The surface that this nanobody covers on its target, a thioesterase domain-containing protein, joins several strands to neighbouring helices and loops and to the start of the chain. It mixes hydrophobic side chains with charged groups and exposed backbone.

The target sequence is: MRVAPYFIEEYVRWSDVDFAGIIFYGSYVRFFEIAETELFRACGLAYAQVFDRYDVFLPRKAVHSEFYSPARLDDRLRVATYVGRIGTTSLTLNFDVFRGTGQALTAAGWMVLVCVDRKQLRPRPLPAALIEALAPHTLSLEAARAQLGAALPAP

The starting binder is: QVQLVESGGGLVQPGGSLRLSCAASGFTSPYYEMAWFRQAPGKEREGVSWLITVGDTTTYVDSVKDRFTISRHNANNTVYLQMNMLKPEDTAIYYCAADPYDDDDVRPEPLYYWGQGTQVTVSS

Backbone model:
């Protein structure tokens, strides 16, 4: 099966910037949540349906973001989202962010979702059907970065 | 403990074919990643192809797309790289790599176990 990151576009909005017109770091977390939601929807996994169908919730265990260059008011951001590592009870979503048409990363991040039982909120194994539905957008960070031609800043 | 053993390298003429094999053992999860990397003389090691057992999904770098095929044999955890229409620039040591995935690792980077490599030489 051929796979690829799932893309969304977001314009940096007035509410996303500080007084200097530079994107506020918290705005990236909001963009990541939007991108996650749209990736799940594209896989037939709208959140209410996931919760009802599998009797689970998917709370965040970790959120991480790195910022390589500033984005400014009215910049067009392309957020590439893909599922990476898959554990027994958790999965990682990766986000690579590009400005405009470029391939240099302006930001990158990841989230760890933990599958919990809806009633007891205890970790439980990810439903196999949920994992398989995400397959079209599941690829390692190495594979995704190579496919995207993504450029990281020098150390 | 994860162990990887490559085989199938050799000398081939341009336009020829080779099939590399990687016998893998020690996985505890049905979900894991297998990959092929290569390192040409004087160059850094680069990824070539990836397979994730979720849906047997595969990825290729552009330089080998439509010429190379990664696949696996479910029964024995053997991963193959079928290399067709080989070019002199495909000459490299080819390495099998695997990330066995686990719940304790919250970092996104793969944690690869590596094979010892197998030489592929494309020359007339």
């Amino acid at each position: 099966m051929r796979v690829a990151p799932y893309f969304i576009e977001e314009y940096v909005r007035w509410s996303d910037v500080d007084f200097a017109g530079i994107i506020f770091y918290g705005s990236y977390v909001r963009f990541f949540e939007i991108a996650e939601t749209e990736l799940f929807r594209a896989c037939g996994l709208a959140y209410a349906q996931v919760f009802d169908r599998y009797d689970v919730f998917l709370p965040r265990k970790a959120v991480h973001s790195e910022f390589y260059s500033p984005a400014r008011l009215d910049d067009r951001l392309r957020v590439a989202t893909y599922v990476g590592r898959i554990g027994t009870t958790s999965l990682t979503l990766n986000f690579d962010v590009f400005r405009g048409t470029g391939q240099a990363l302006t930001a990158a991040g990841w989230m760890v979702l933990v599958c919990v039982d809806r009633k007891q909120l205890r970790p439980r194994p990810l439903p196999a059907a949920l994992i398989e539905a995400l397959a079209p957008h599941t690829l390692s960070l190495e594979a995704a970065r190579a496919q995207l031609g993504a450029a990281l800043p020098a150390p | 403990q994860v162990q990887l053993v490559e085989s199938g390298g050799g000398l081939v003429q341009p336009g020829g074919s080779l099939r590399l094999s990687c016998a893998a053992s020690g996985f505890t999860s049905p979900y894991y990643e297998m990959a092929w990397f290569r390192q040409a003389p004087g160059k850094e090691r680069e990824g070539v192809s990836w397979l994730i057992t979720v849906g047997d999904t595969t990825t290729y770098v552009d330089s080998v797309k439509d010429r190379f095929t990664i696949s696996r044999h479910n029964a024995n955890n053997t991963v193959y790289l079928q290399m067709n229409m080989l070019k002199p620039e495909d000459t490299a040591i080819y390495y099998c790599a695997a990330d066995p995935y686990d719940d304790d690792d919250v970092r996104p980077e793969p944690l690869y176990y590596w094979g010892q490599g197998t030489q592929v030489t494309v020359s007339s």

All structures and binding outcomes described here are computed predictions, not measurements. Numbering runs sequentially along each chain, without an antibody scheme. Each step alters the parent sequence, meaning the best design so far.

With isoleucine in place of Tyr31 in the binder's CDR1, the interface is predicted to bind better, and the change is kept. The tyrosine rests against target Ile131, whereas isoleucine has no lasting partner. The benefit may be indirect: binder Tyr32 now lies against target Arg85 and hydrogen bonds to the backbone of Ile86.

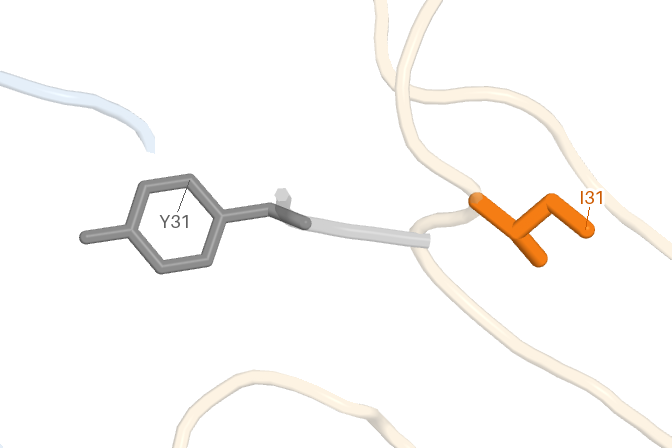
Isoleucine (orange) in place of Tyr31 (gray, overlaid on the new pose), with no target residue (otherwise blue) near enough to draw. Only one of the repeated predictions is pictured each time, with dashes for its possible hydrogen bonds; the text follows the consensus of the predictions, so the two can differ.

Versus the parent sequence, serine in place of Thr57 in CDR2 is predicted to bind worse. Both hydrogen bond to the backbone of target Thr138, but serine loses touch with target Val3 and Ala135, suggesting that threonine's methyl group provides useful packing.

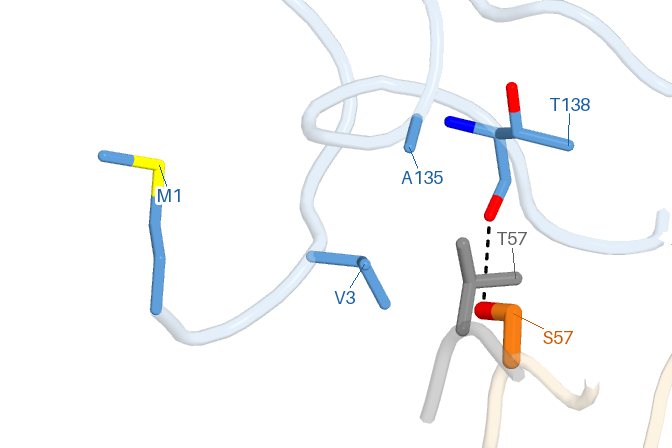
Serine in place of Thr57, near target Met1, Val3, Ala135 and Thr138.

With phenylalanine in place of Tyr32 and serine in place of Asp103 in CDR3, modelled binding gets far worse. Phenylalanine still meets target Arg85 and Ile86 but lacks the hydroxyl that bonds to the backbone. Serine trades aspartate's hydrogen bonds with target Thr88 for one with Ser90. Either loss could be responsible.

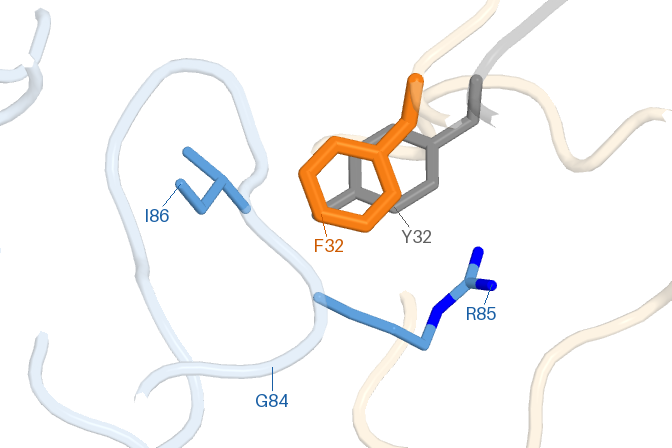
Phenylalanine in place of Tyr32, beside target Gly84, Arg85 and Ile86.

The variant with isoleucine in place of Val54 in CDR2 is expected to bind about as well, and is not kept. Both side chains lean on target Ile86, and the extra carbon finds no new partner.

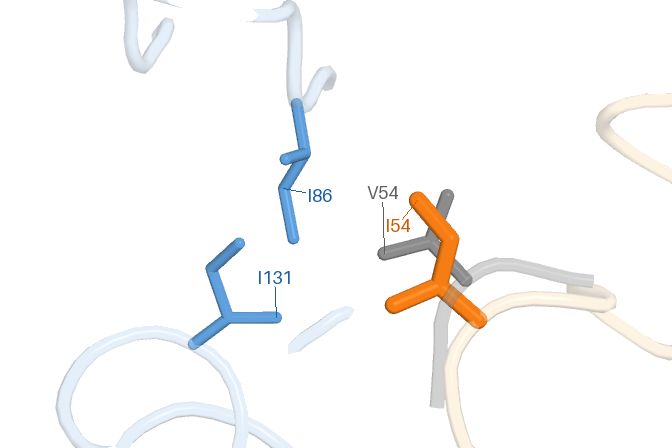
Isoleucine in place of Val54, near target Ile86 and Ile131.

For leucine in place of Tyr101 in CDR3, the modelled interface binds no differently, and tyrosine stays. Leucine gives up the hydrogen bonds to target Thr88 and only grazes Arg85 and Ile86, so those bonds appear dispensable.

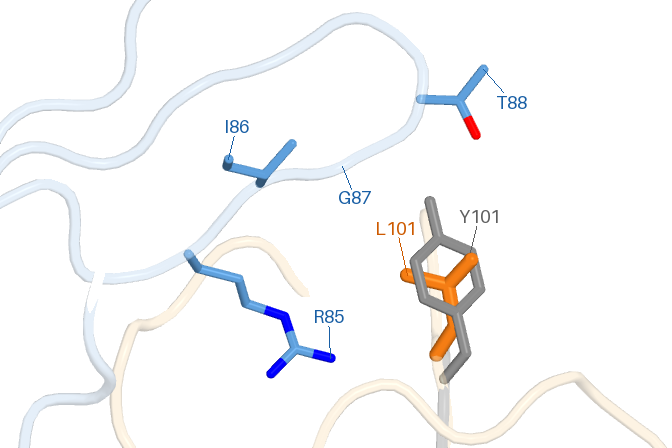
Leucine in place of Tyr101, alongside target Arg85 through Thr88.

Against the parent sequence, phenylalanine in place of Pro108 in CDR3 is predicted to bind far worse. Proline nestles among target Asn94, Trp110 and Leu141, and phenylalanine keeps only the latter two. Added bulk, or the loss of proline's backbone constraint, may distort the loop.

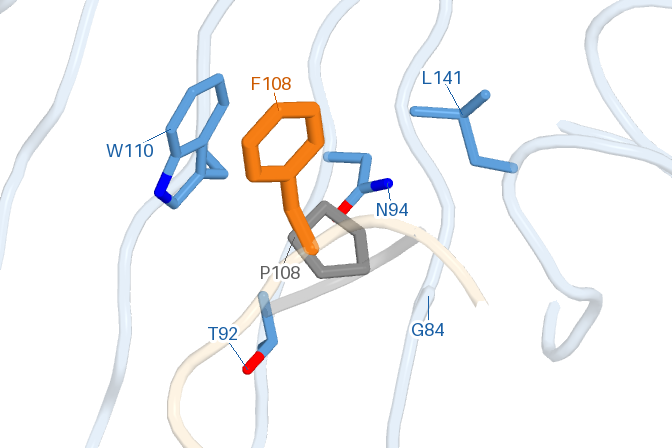
Phenylalanine in place of Pro108, among target Gly84, Thr92, Asn94, Trp110 and Leu141.

With leucine in place of Glu33 in CDR1, predicted binding gets worse. A hydrogen bond to target Ser140 becomes simple packing, and binder Tyr32 loses its bond to the target backbone. The serine hydroxyl probably prefers a polar partner.

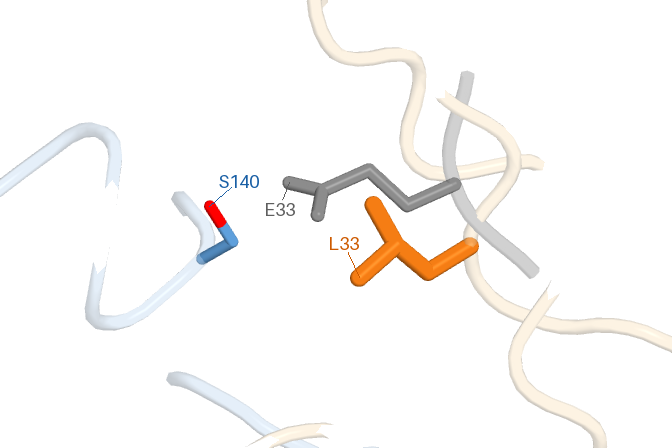
Leucine in place of Glu33, beside target Ser140.

The variant with leucine in place of Thr58 in CDR2 is computed to bind about as well, and is set aside. Both residues pair backbone to backbone with target Met1 and Val3, which may explain why the side chain matters little.

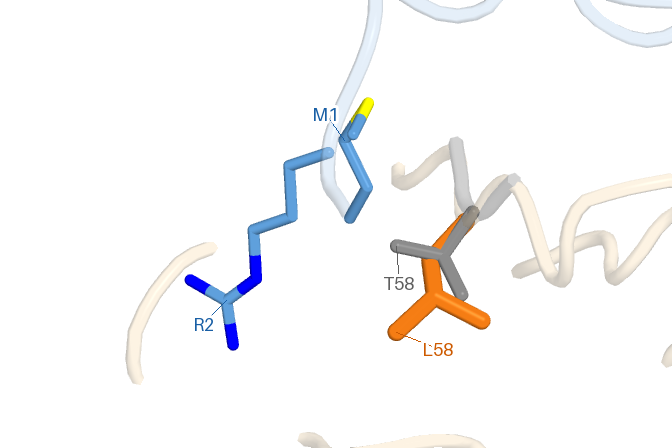
Leucine in place of Thr58, near target Met1 and Arg2.

For valine in place of Thr59, the predicted interface binds no differently, and threonine stays. Valine, similar in shape, keeps contact with target Leu139 and Ala143 while exchanging Gln147 for Val3. The hydroxyl seems unnecessary here.

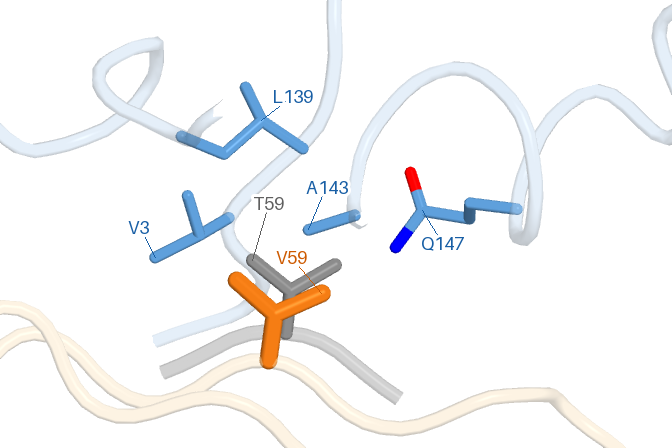
Valine in place of Thr59, among target Val3, Leu139, Ala143 and Gln147.

Compared with the parent sequence, tyrosine in place of Glu109 in CDR3 is predicted to bind better, and is carried forward. Glutamate has no stable contact, whereas tyrosine settles against target Leu141. Covering that hydrophobic side chain plausibly helps, although contacts also shift elsewhere.

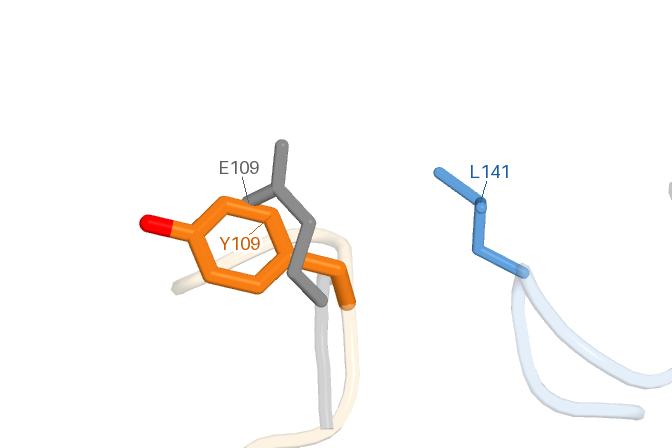
Tyrosine in place of Glu109, beside target Leu141.

With lysine in place of Asp99 and threonine in place of Tyr101, both in CDR3, computed binding gets far worse. Aspartate's salt bridge to target Arg85 gives way to one between lysine and target Glu142, which now also lies near the like charge of binder Glu33. Threonine loses the bonds to target Thr88. Since position 101 tolerates leucine, the charge reversal is the likelier cause, but this step does not isolate it.

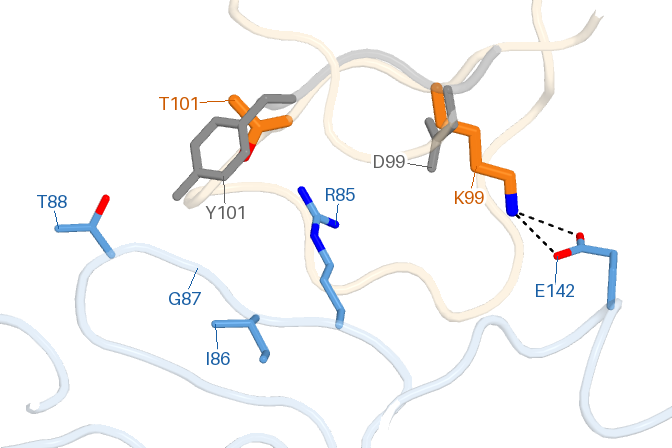
Lysine in place of Asp99 and threonine in place of Tyr101, with target Arg85 through Thr88 and Glu142.

The variant with isoleucine in place of Val54 and serine in place of Leu111 in CDR3 is expected to bind better, and becomes the parent sequence. Position 54 still touches target Ile86, and position 111 has no steady contact before or after. Binder residues 56 to 58 gain hydrogen bonds to the target backbone at Met1 and Thr138. Isoleucine alone is neutral in an earlier parent, hinting at serine or the combination, but their own contacts do not explain the gain.

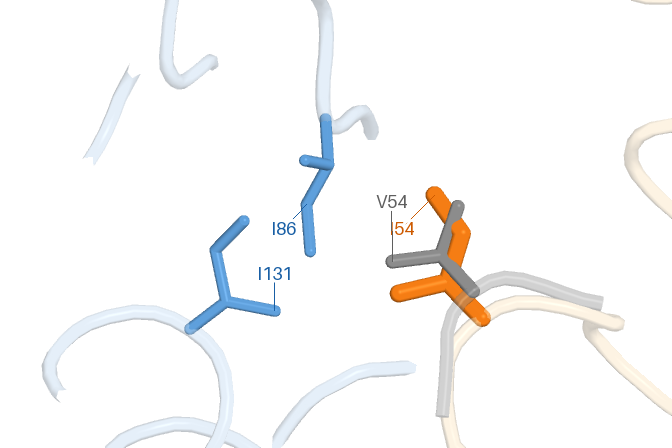
Isoleucine in place of Val54, with target Ile86 and Ile131.

For valine in place of Ile52 in CDR2 and glycine in place of Val106 in CDR3, the modelled interface binds far worse. Position 52 withdraws from target Thr138 and Leu139, while glycine keeps a backbone hydrogen bond to target Thr92 but loses Val112. Both changes remove hydrophobic packing, and their shares cannot be separated.

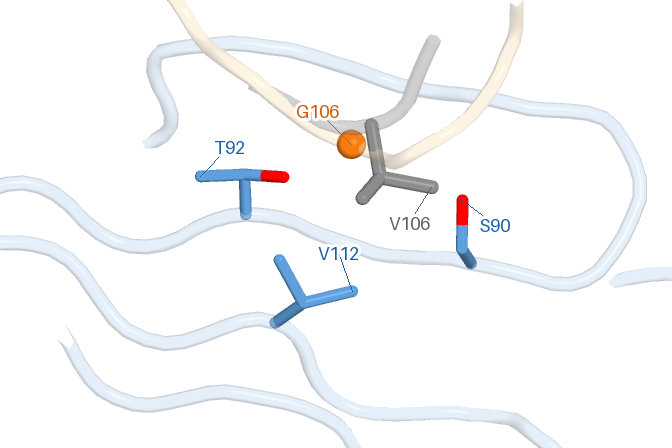
Glycine in place of Val106, near target Ser90, Thr92 and Val112.

Versus the parent sequence, a design with aspartate in place of Tyr32 and leucine in place of Tyr112 in CDR3 is predicted to bind far worse. In the parent, the first tyrosine engages target Arg85 and Ile86, and the second target Glu142. The variant cannot be placed reliably, so its contacts offer no explanation.

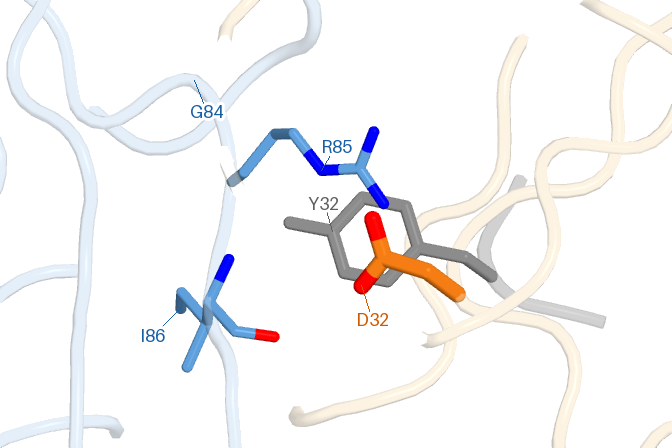
Aspartate in place of Tyr32, with target Gly84, Arg85 and Ile86.

With tyrosine in place of Pro108, predicted binding gets far worse. Tyrosine reaches target Leu141 and hydrogen bonds to Arg145, but gives up proline's contacts with target Gly84 and Thr92. As with phenylalanine, a large ring seems a poor substitute for a compact, rigid residue.

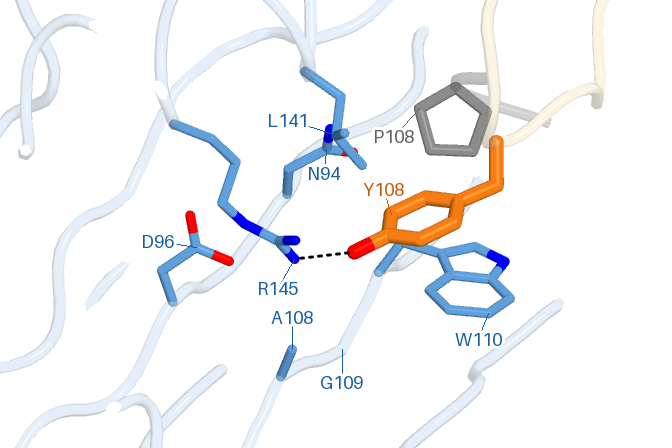
Tyrosine in place of Pro108, among target Asn94, Trp110, Leu141 and Arg145.

The variant with tyrosine in place of Thr59 is expected to bind worse. It retains target Ala143 and Gln147 and adds Val3, yet binder Asp56 and Thr57 lose hydrogen bonds to the target backbone. Since valine is tolerated, the ring's bulk may be displacing CDR2.

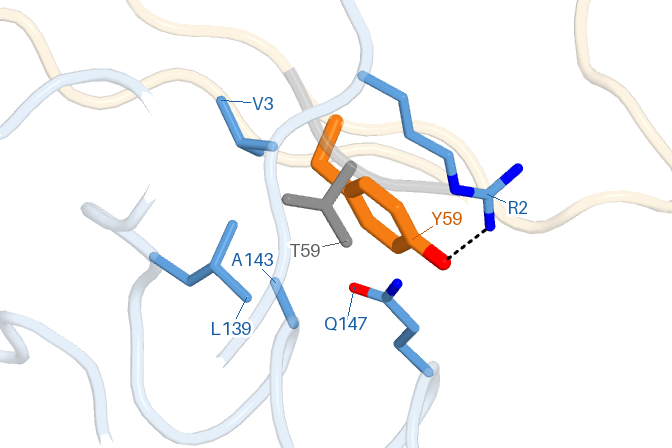
Tyrosine in place of Thr59, near target Val3, Ala143 and Gln147.

For leucine in place of Tyr32 and tryptophan in place of Tyr101, the computed interface binds far worse. Leucine keeps target Arg85 but loses both packing and hydrogen bonding with Ile86. Tryptophan touches target Gly87 without bonding to Thr88. Either change could contribute.

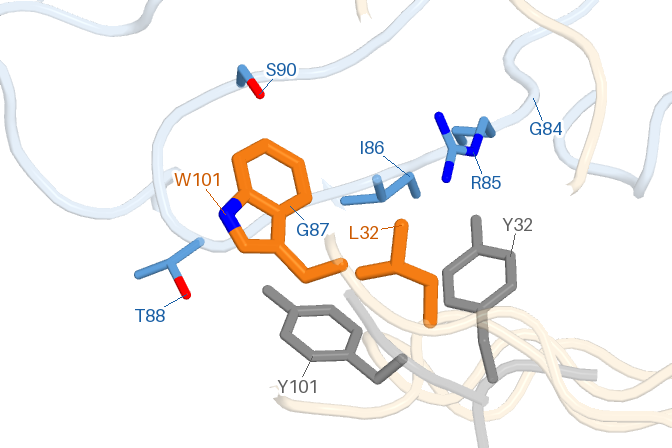
Leucine in place of Tyr32 and tryptophan in place of Tyr101, with target Gly84 through Thr88 and Ser90.

The best design carries Ile31, Ile54, Tyr109 and Ser111. It is predicted to bind far better than the start, with a confidently modelled interface.

Its sequence is: QVQLVESGGGLVQPGGSLRLSCAASGFTSPIYEMAWFRQAPGKEREGVSWLITIGDTTTYVDSVKDRFTISRHNANNTVYLQMNMLKPEDTAIYYCAADPYDDDDVRPYPSYYWGQGTQVTVSS

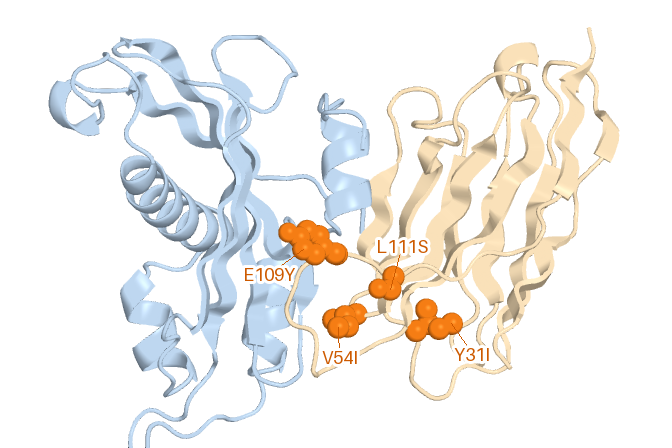
The final complex, with the target pale blue, the binder pale orange and the changed side chains as orange spheres.

Along target Arg85 through Thr88, the predictions favor a binder with polar partners: tyrosine at 32 and aspartates at 99 and 103, although these are changed only in paired steps. Around target Trp110 and Leu141, they favor a compact proline at binder position 108 and tyrosine at 109. Target Ser140 is best served by a hydrogen bonding partner such as binder Glu33.

In CDR2, the predictions favor threonine at 57, backbone pairing at 58 and a small branched residue at 59. Branched hydrophobic side chains suit binder positions 52, 54 and 106, and the best design also has isoleucine at 31 and serine at 111, out of steady contact. The changes to avoid are aromatic bulk at 108 or 59, trimming 57, shrinking 52 and 106 together, leucine at 33 and, probably, removing Tyr32 or reversing the charge that faces target Arg85.